Engineer: The target is a DUF192 domain-containing protein from Halobacteria. Its site spans helices, strands and loops, mixing hydrophobic side chains with basic ones. We start from a 68-residue minibinder with an N-terminal loop and two helices.

Target: MYPLDDTPFVHVEHRRNGTARTLASDVEVADGFLSKSLGLMFRRKIRDDYGLVFEFDSPDRRSLHMMFVPFPIDALWLVGEEVTKKKRLRGWVGIGFGLADRIVELPAGAADDVERGDTVRLVE

Starting binder: GVFQIPGAHETEEQEDELLPYVAKLAKKMQKIKIENNITSAKGWADFFLYIADELKKLEREFLAEEAQ

The predicted pose of the binder on its target:
Amino acid sequence: MYPLDDTPFVHVEHRRNGTARTLASDVEVADGFLSKSLGLMFRRKIRDDYGLVFEFDSPDRRSLHMMFVPFPIDALWLVGEEVTKKKRLRGWVGIGFGLADRIVELPAGAADDVERGDTVRLVE
Amino acid sequence: GVFQIPGAHETEEQEDELLPYVAKLAKKMQKIKIENNITSAKGWADFFLYIADELKKLEREFLAEEAQ
């Protein structure tokens, strides 16, 4: 008996005041050095429902840059499921730092309703 | 991309003071990428590490100027 395929359909959910919304339904996870270093580099655009999730073993100060990313994004720094920082990063030159064990990168505008302290999580 | 540097930037205003310097670095890195034909995983890893190292140098220089 084969176990089920472990490539789950994953989406990014935002919760505040008991209300939940999907921030991204086309999710890519980066958990290795090369994938995290690459990020969104060399892409011309991302779809409105796309999300890139960076996973780390523990919370630490995590830095983002936008070199070779020609479009703006909304970046979320998370500790556990709690948003510690949100920043709109400009294409090419954007830079940001925050405490995180998980970072979520979304199309610019997707996190407009997200605030520090809100819950953001990956759901199947 | 994600990179690791030591340093303390406490606010978005402090981060955004770096934007002009990051713009100069971005132009430099575009030129380096164009001049090099990177085709291997090691080559890409070295390029990403170079970007991270250049960002660390940029931050150190910026912080040194702020301390004067």
């Amino acid at each position: 008996m084969y176990p089920l395929d472990d490539t789950p359909f994953v989406h990014v959910e935002h919760r505040r005041n008991g209300t939940a919304r999907t921030l991204a339904s086309d999710v890519e996870v980066a958990d290795g050095f090369l994938s995290k270093s690459l990020g969104l580099m060399f892409r011309r655009k991302i779809r409105d429902d796309y999300g890139l999730v960076f996973e780390f073993d523990s919370p630490d100060r995590r830095s983002l840059h936008m070199m070779f990313v020609p479009f703006p994004i909304d970046a979320l720094w998370l500790v556990g499921e709690e948003v510690t920082k949100k920043k709109r990063l400009r294409g090419w030159v954007g830079i940001g730092f925050g405490l995180a064990d998980r970072i979520v990168e979304l199309p610019a505008g997707a996190a407009d309703d997200v605030e520090r302290g809100d819950t953001v999580r990956l759901v199947e | 991309g994600v990179f690791q540097i030591p340093g303390a930037h406490e606010t978005e205003e402090q981060e955004d003071e770096l934007l002009p310097y990051v713009a100069k670095l971005a132009k430099k890195m575009q030129k380096i990428k164009i001049e090099n034909n990177i085709t291997s995983a090691k080559g890409w890893a070295d390029f990403f590490l170079y970007i991270a190292d250049e960002l660390k140098k940029l931050e150190r220089e910026f912080l040194a100027e702020e301390a004067q």

Analyst: Every structure and binding outcome we discuss is computed, not measured. Each mutant is made from and compared with the template, the best design so far.

Engineer: Do V22W and A41I together weaken or strengthen the binder's grip?

Analyst: They greatly weaken the predicted grip, so the template stays. In helix 1, V22 rests against target V93 and I95, while A41 in helix 2 has no steady partner. The mutant cannot be placed reliably. Tryptophan may be too bulky there, but the changes cannot be separated.

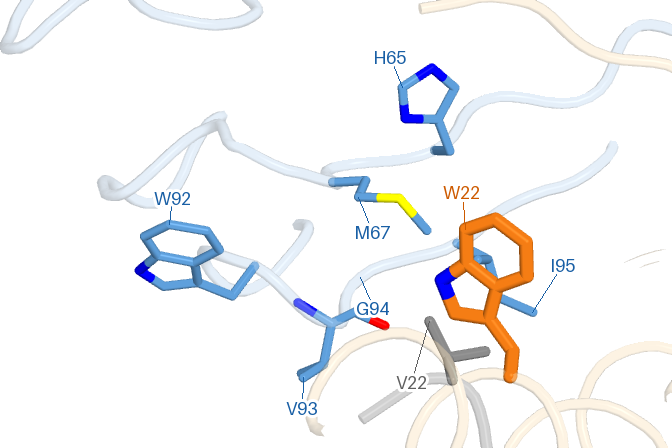
V22W near target M67, V93 and I95, with the old side chain gray, the new one orange and target residues blue. Each close-up shows one of several predicted models, with close polar atoms joined by dashes; some don't hold up in repeat predictions, and the text doesn't count them.

Engineer: How do G1H, H9E and E15L change binding?

Analyst: They sharply erode predicted binding and are dropped. In the binder's loop, G1 shares a backbone hydrogen bond with target H65, and H9 touches target F97. In helix 1, E15 forms salt bridges with target K85 and K87. No dependable complex emerges. Losing that charge pairing could hurt, though any of the changes may contribute.

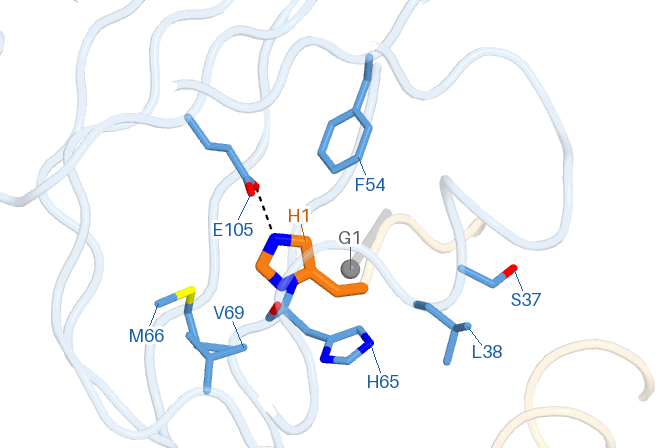
G1H among target S37, L38, H65 and E105.

Engineer: Does W44L undermine what the template does well?

Analyst: Yes, predicted binding falls, so the template keeps W44. This helix 2 residue leans on target F42, and with leucine the binder's placement becomes uncertain. In this design, the smaller side chain may offer too little surface.

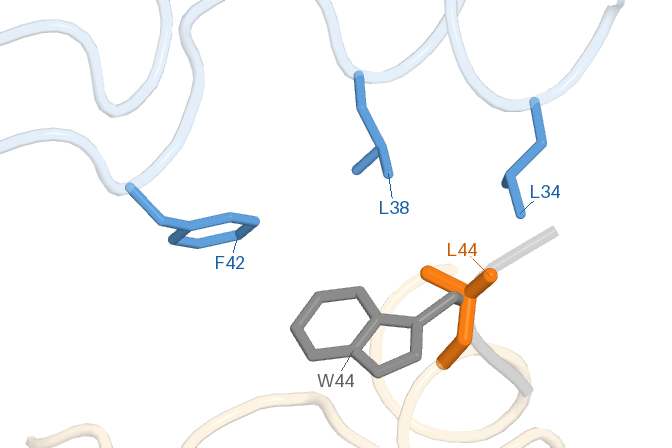
W44L beside target L34, L38 and F42.

Engineer: Describe how the M29D mutant binds compared with the template.

Analyst: Far more weakly in the prediction, so methionine stays. M29 in helix 1 lies against target F68, and the mutant finds no convincing position. A short, charged aspartate is probably costly to bury beside that aromatic ring.

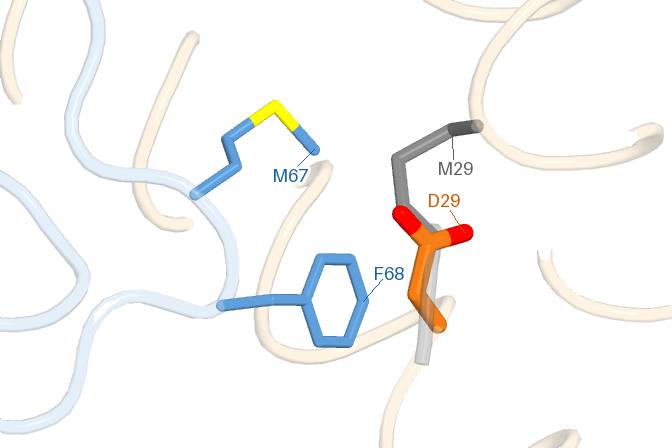
M29D beside target M67 and F68.

Engineer: Does Q4Y weaken or strengthen the grip?

Analyst: Neither, the predicted grip is essentially unchanged, and Q4 stays. This loop residue only grazes target R61 and R62, and tyrosine similarly brushes target D60 and R61. Contacts elsewhere reshuffle, including a new salt bridge from binder E10 to target R61, without net benefit.

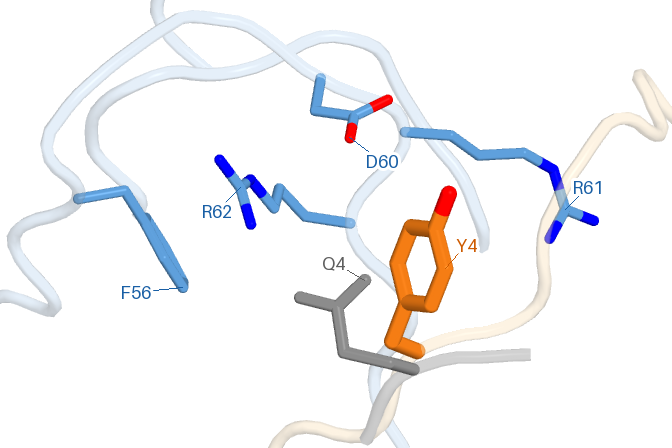
Q4Y near target D60, R61 and R62.

Engineer: Explain briefly how G1T changes binding.

Analyst: It boosts predicted binding and enters the template. Glycine's backbone hydrogen bond with target H65 gives way to a faint touch on target R61, and binder H9 loses contact with target F97. These contacts do not explain the gain.

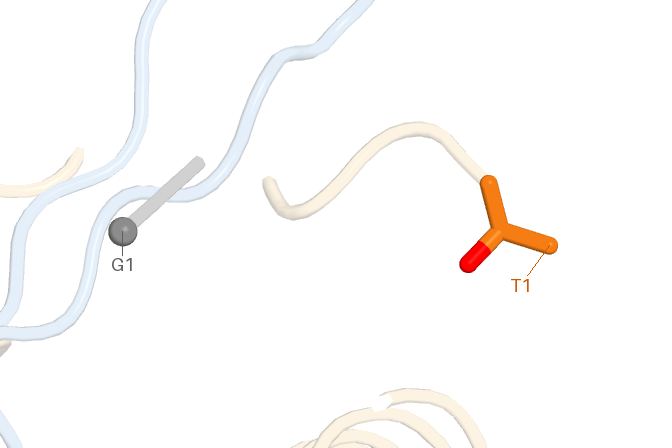
G1T, with the old binder laid onto the new pose.

Engineer: Does F47L undermine the template?

Analyst: Yes, it is expected to bind less well, so F47 remains. This helix 2 ring meets target F68, and the leucine mutant has no trustworthy placement. Leucine is also hydrophobic, so the ring's size or flat shape seems to matter.

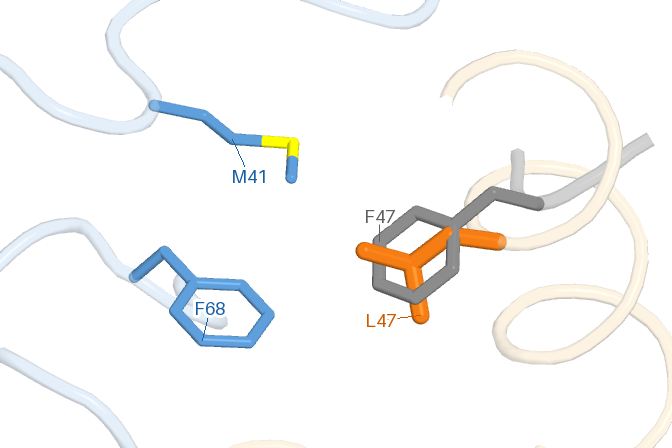
F47L beside target M41 and F68.

Engineer: How does a mutant with L19K, L49Y and L55V compare?

Analyst: It is predicted to bind far more weakly and is set aside. L19 in helix 1 contacts target R90 and V93. In helix 2, L49 meets target F33 and L55 meets target H65. The mutant's position is unresolved. Lysine near arginine, an added hydroxyl or valine's shorter reach could each be responsible.

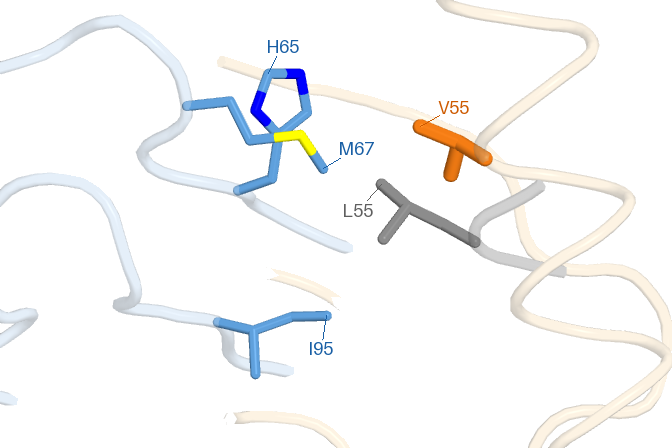
L55V near target H65, M67 and I95.

Engineer: Does V22R loosen or tighten the grip?

Analyst: It loosens the modelled grip severely and is dropped. Valine fits against target V93 and I95, whereas arginine leaves no credible complex. Together with the tryptophan mutant, this suggests a hydrophobic patch that tolerates charge or great bulk poorly.

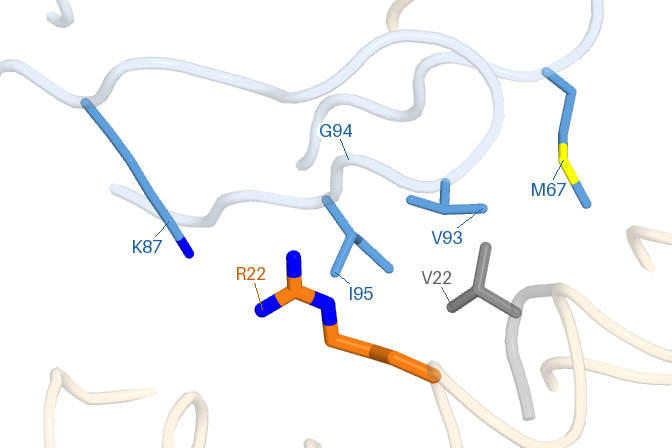
V22R near target M67, K87, V93 and I95.

Engineer: What does L19Y do to binding?

Analyst: It leaves predicted binding about as is, so leucine stays. Tyrosine touches the same target residues, R90 and V93, suggesting room for a ring. Binder M29 gains contact with target M67, and binder I51 with target F68, to no clear advantage.

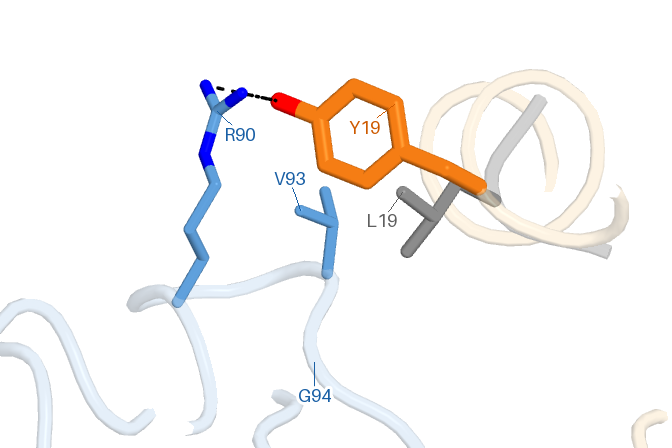
L19Y beside target R90, V93 and G94.

Engineer: Does E15Y undermine what the template does well?

Analyst: Yes, predicted binding drops steeply, and E15 stays. Besides pairing with target K85 and K87, the glutamate nestles against target G96 and F97 and hydrogen bonds to the latter's backbone. The mutant cannot be positioned with confidence. Tyrosine, like leucine earlier, lacks the negative charge this spot appears to need.

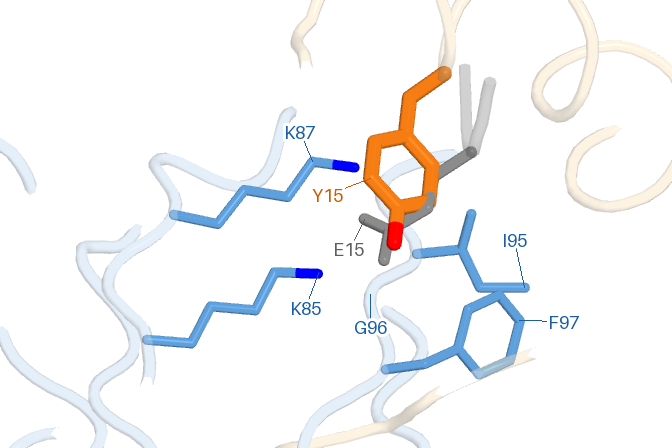
E15Y near target K85, K87 and F97, with the mutant laid onto the earlier design's pose.

Engineer: Describe how the mutant with E10D and F48A binds.

Analyst: More tightly than the template in the prediction, so both changes carry forward. In the loop, D10 keeps the salt bridge to target R61 and also presses against it. In helix 2, F48 covers target S37, L38 and M41, while alanine reaches only M41. The binder shifts, and its T1 now meets target L38 and M41 and forms a backbone hydrogen bond with target H65, though some helix contacts go. Removing the ring may let the N-terminus settle, but neither change is isolated.

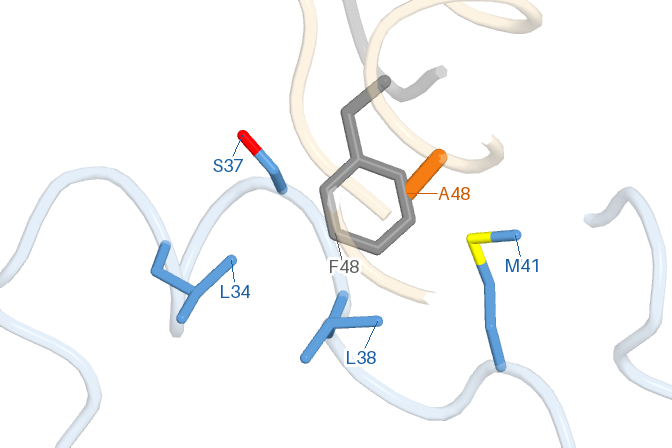
F48A beside target L34, S37, L38 and M41.

Engineer: On this template, does W44L weaken or strengthen the grip?

Analyst: It strengthens the predicted grip and is kept. Leucine retains tryptophan's contact with target F42, and binder A48 gains one with target L38. The same change hurts the starting design, which lacks G1T, E10D and F48A, so perhaps the shifted pose suits a smaller side chain.

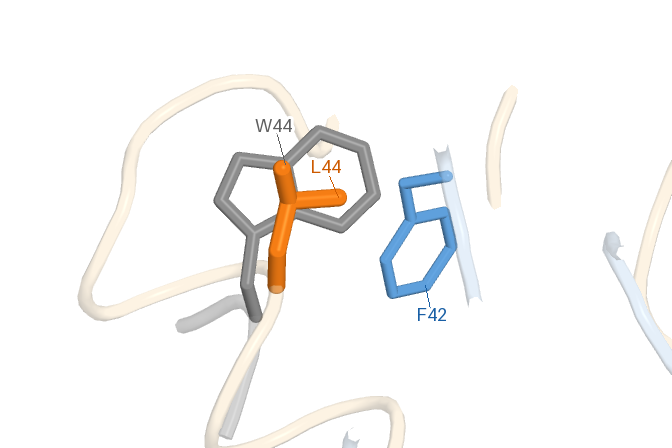
W44L beside target F42.

Engineer: How does D10V change binding?

Analyst: It boosts computed binding and joins the template. Aspartate now lies against target R61 and F97, and valine keeps only F97, plausibly a better match for a nonpolar side chain. Binder H9 picks up target R61. Binder E12 gains contact with target K85 and a salt bridge to target R116, while binder E59 loses its bridge to target R61.

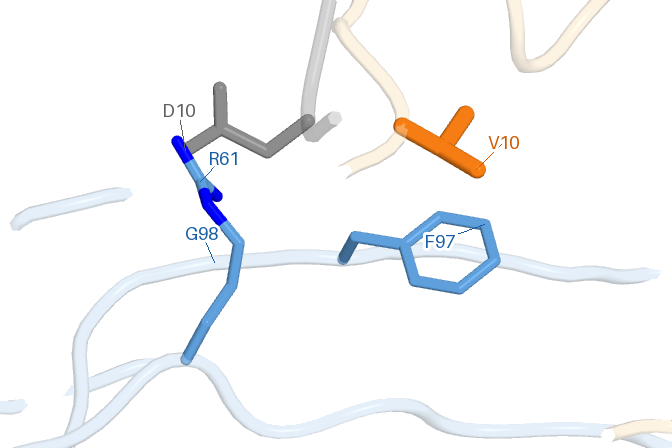
D10V near target R61, F97 and G98.

Engineer: Do V10M, V22L and E59V undermine the template?

Analyst: No, they are predicted to build on it, and all are kept. Binder positions 10 and 59, the latter in helix 2, touch target F97 before and after. V22 reaches only target V93 in this template, whereas leucine spans target M67, V93 and I95. Elsewhere, binder F47 gains target F42, and binder E12 loses its bridge to target R116. Fuller hydrophobic packing may explain the gain, but no single change can take the credit.

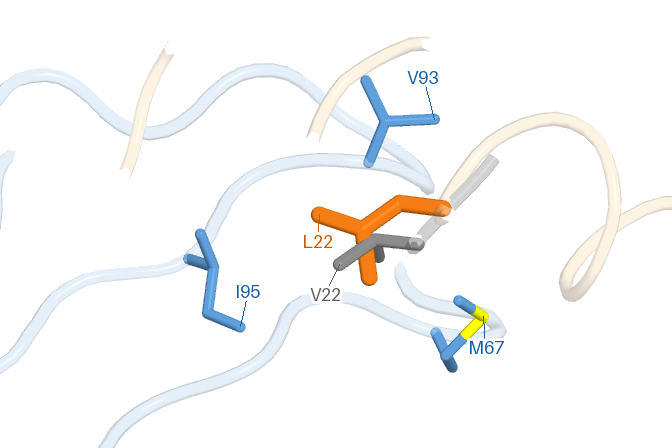
V22L beside target M67, V93 and I95.

Engineer: How does a mutant with F3V, A48R and L55N bind by comparison?

Analyst: Far more weakly, as modelled, so the template stands. In the loop, V3 keeps the backbone pairing with target S63 but loses phenylalanine's contacts with target L64, I95 and F97. Binder N55 keeps target H65 but loses M67. Binder R48 extends beyond target M41 to S37 and L38, and binder T1 loses hydrogen bonds to target L40 and E105 while gaining one to S37. Lost hydrophobic packing and a crowded N-terminus are both plausible causes.

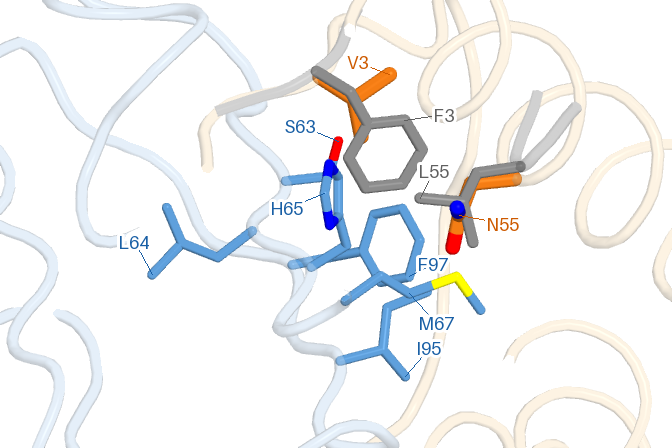
F3V and L55N near target S63, L64, H65, M67, I95 and F97.

Engineer: Which design ranks best overall?

Analyst: The one carrying G1T, E10M, V22L, W44L, F48A and E59V relative to the start. It is predicted to bind far better than the starting binder, with a confidently modelled interface.

Its sequence: TVFQIPGAHMTEEQEDELLPYLAKLAKKMQKIKIENNITSAKGLADFALYIADELKKLVREFLAEEAQ

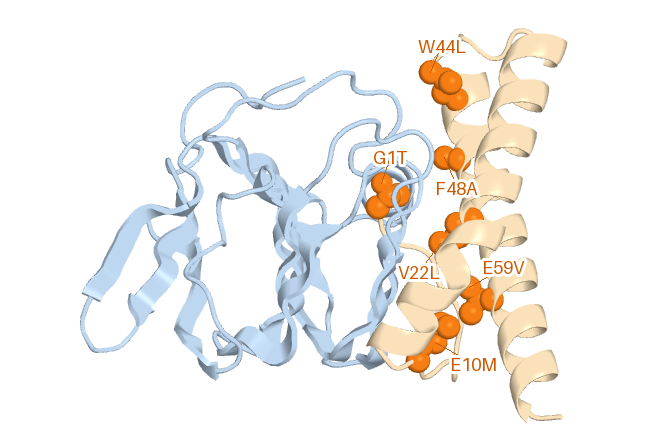
The whole final complex, with the target pale blue, the binder pale orange and side chains that differ from the start as orange spheres.

Engineer: What does this target want from a binder?

Analyst: The predictions favor an N-terminal loop whose first three residues pair their backbone with target H65, K36 and S63, with threonine at position 1 and probably phenylalanine at 3. They favor glutamate at binder position 15, facing target K85 and K87.

The rest is largely hydrophobic. Binder M29 and F47 cover target F68, and a medium aliphatic side chain at binder position 22 fits target M67, V93 and I95. Nonpolar residues at binder positions 10 and 59 seem to suit target F97, and leucine at binder position 55 suits target H65 and M67, though the evidence for 3, 55 and 59 comes only from combined changes. Alanine at binder position 48 appears useful with the same caution, and leucine at 44 helps only in the later background. Binder positions 4 and 19 accept tyrosine without gain.

The predictions argue against charge at binder positions 22 and 29, losing the acid at 15, and trading the ring at 47 for leucine. Less certainly, they also disfavor very bulky side chains at 22 and 48.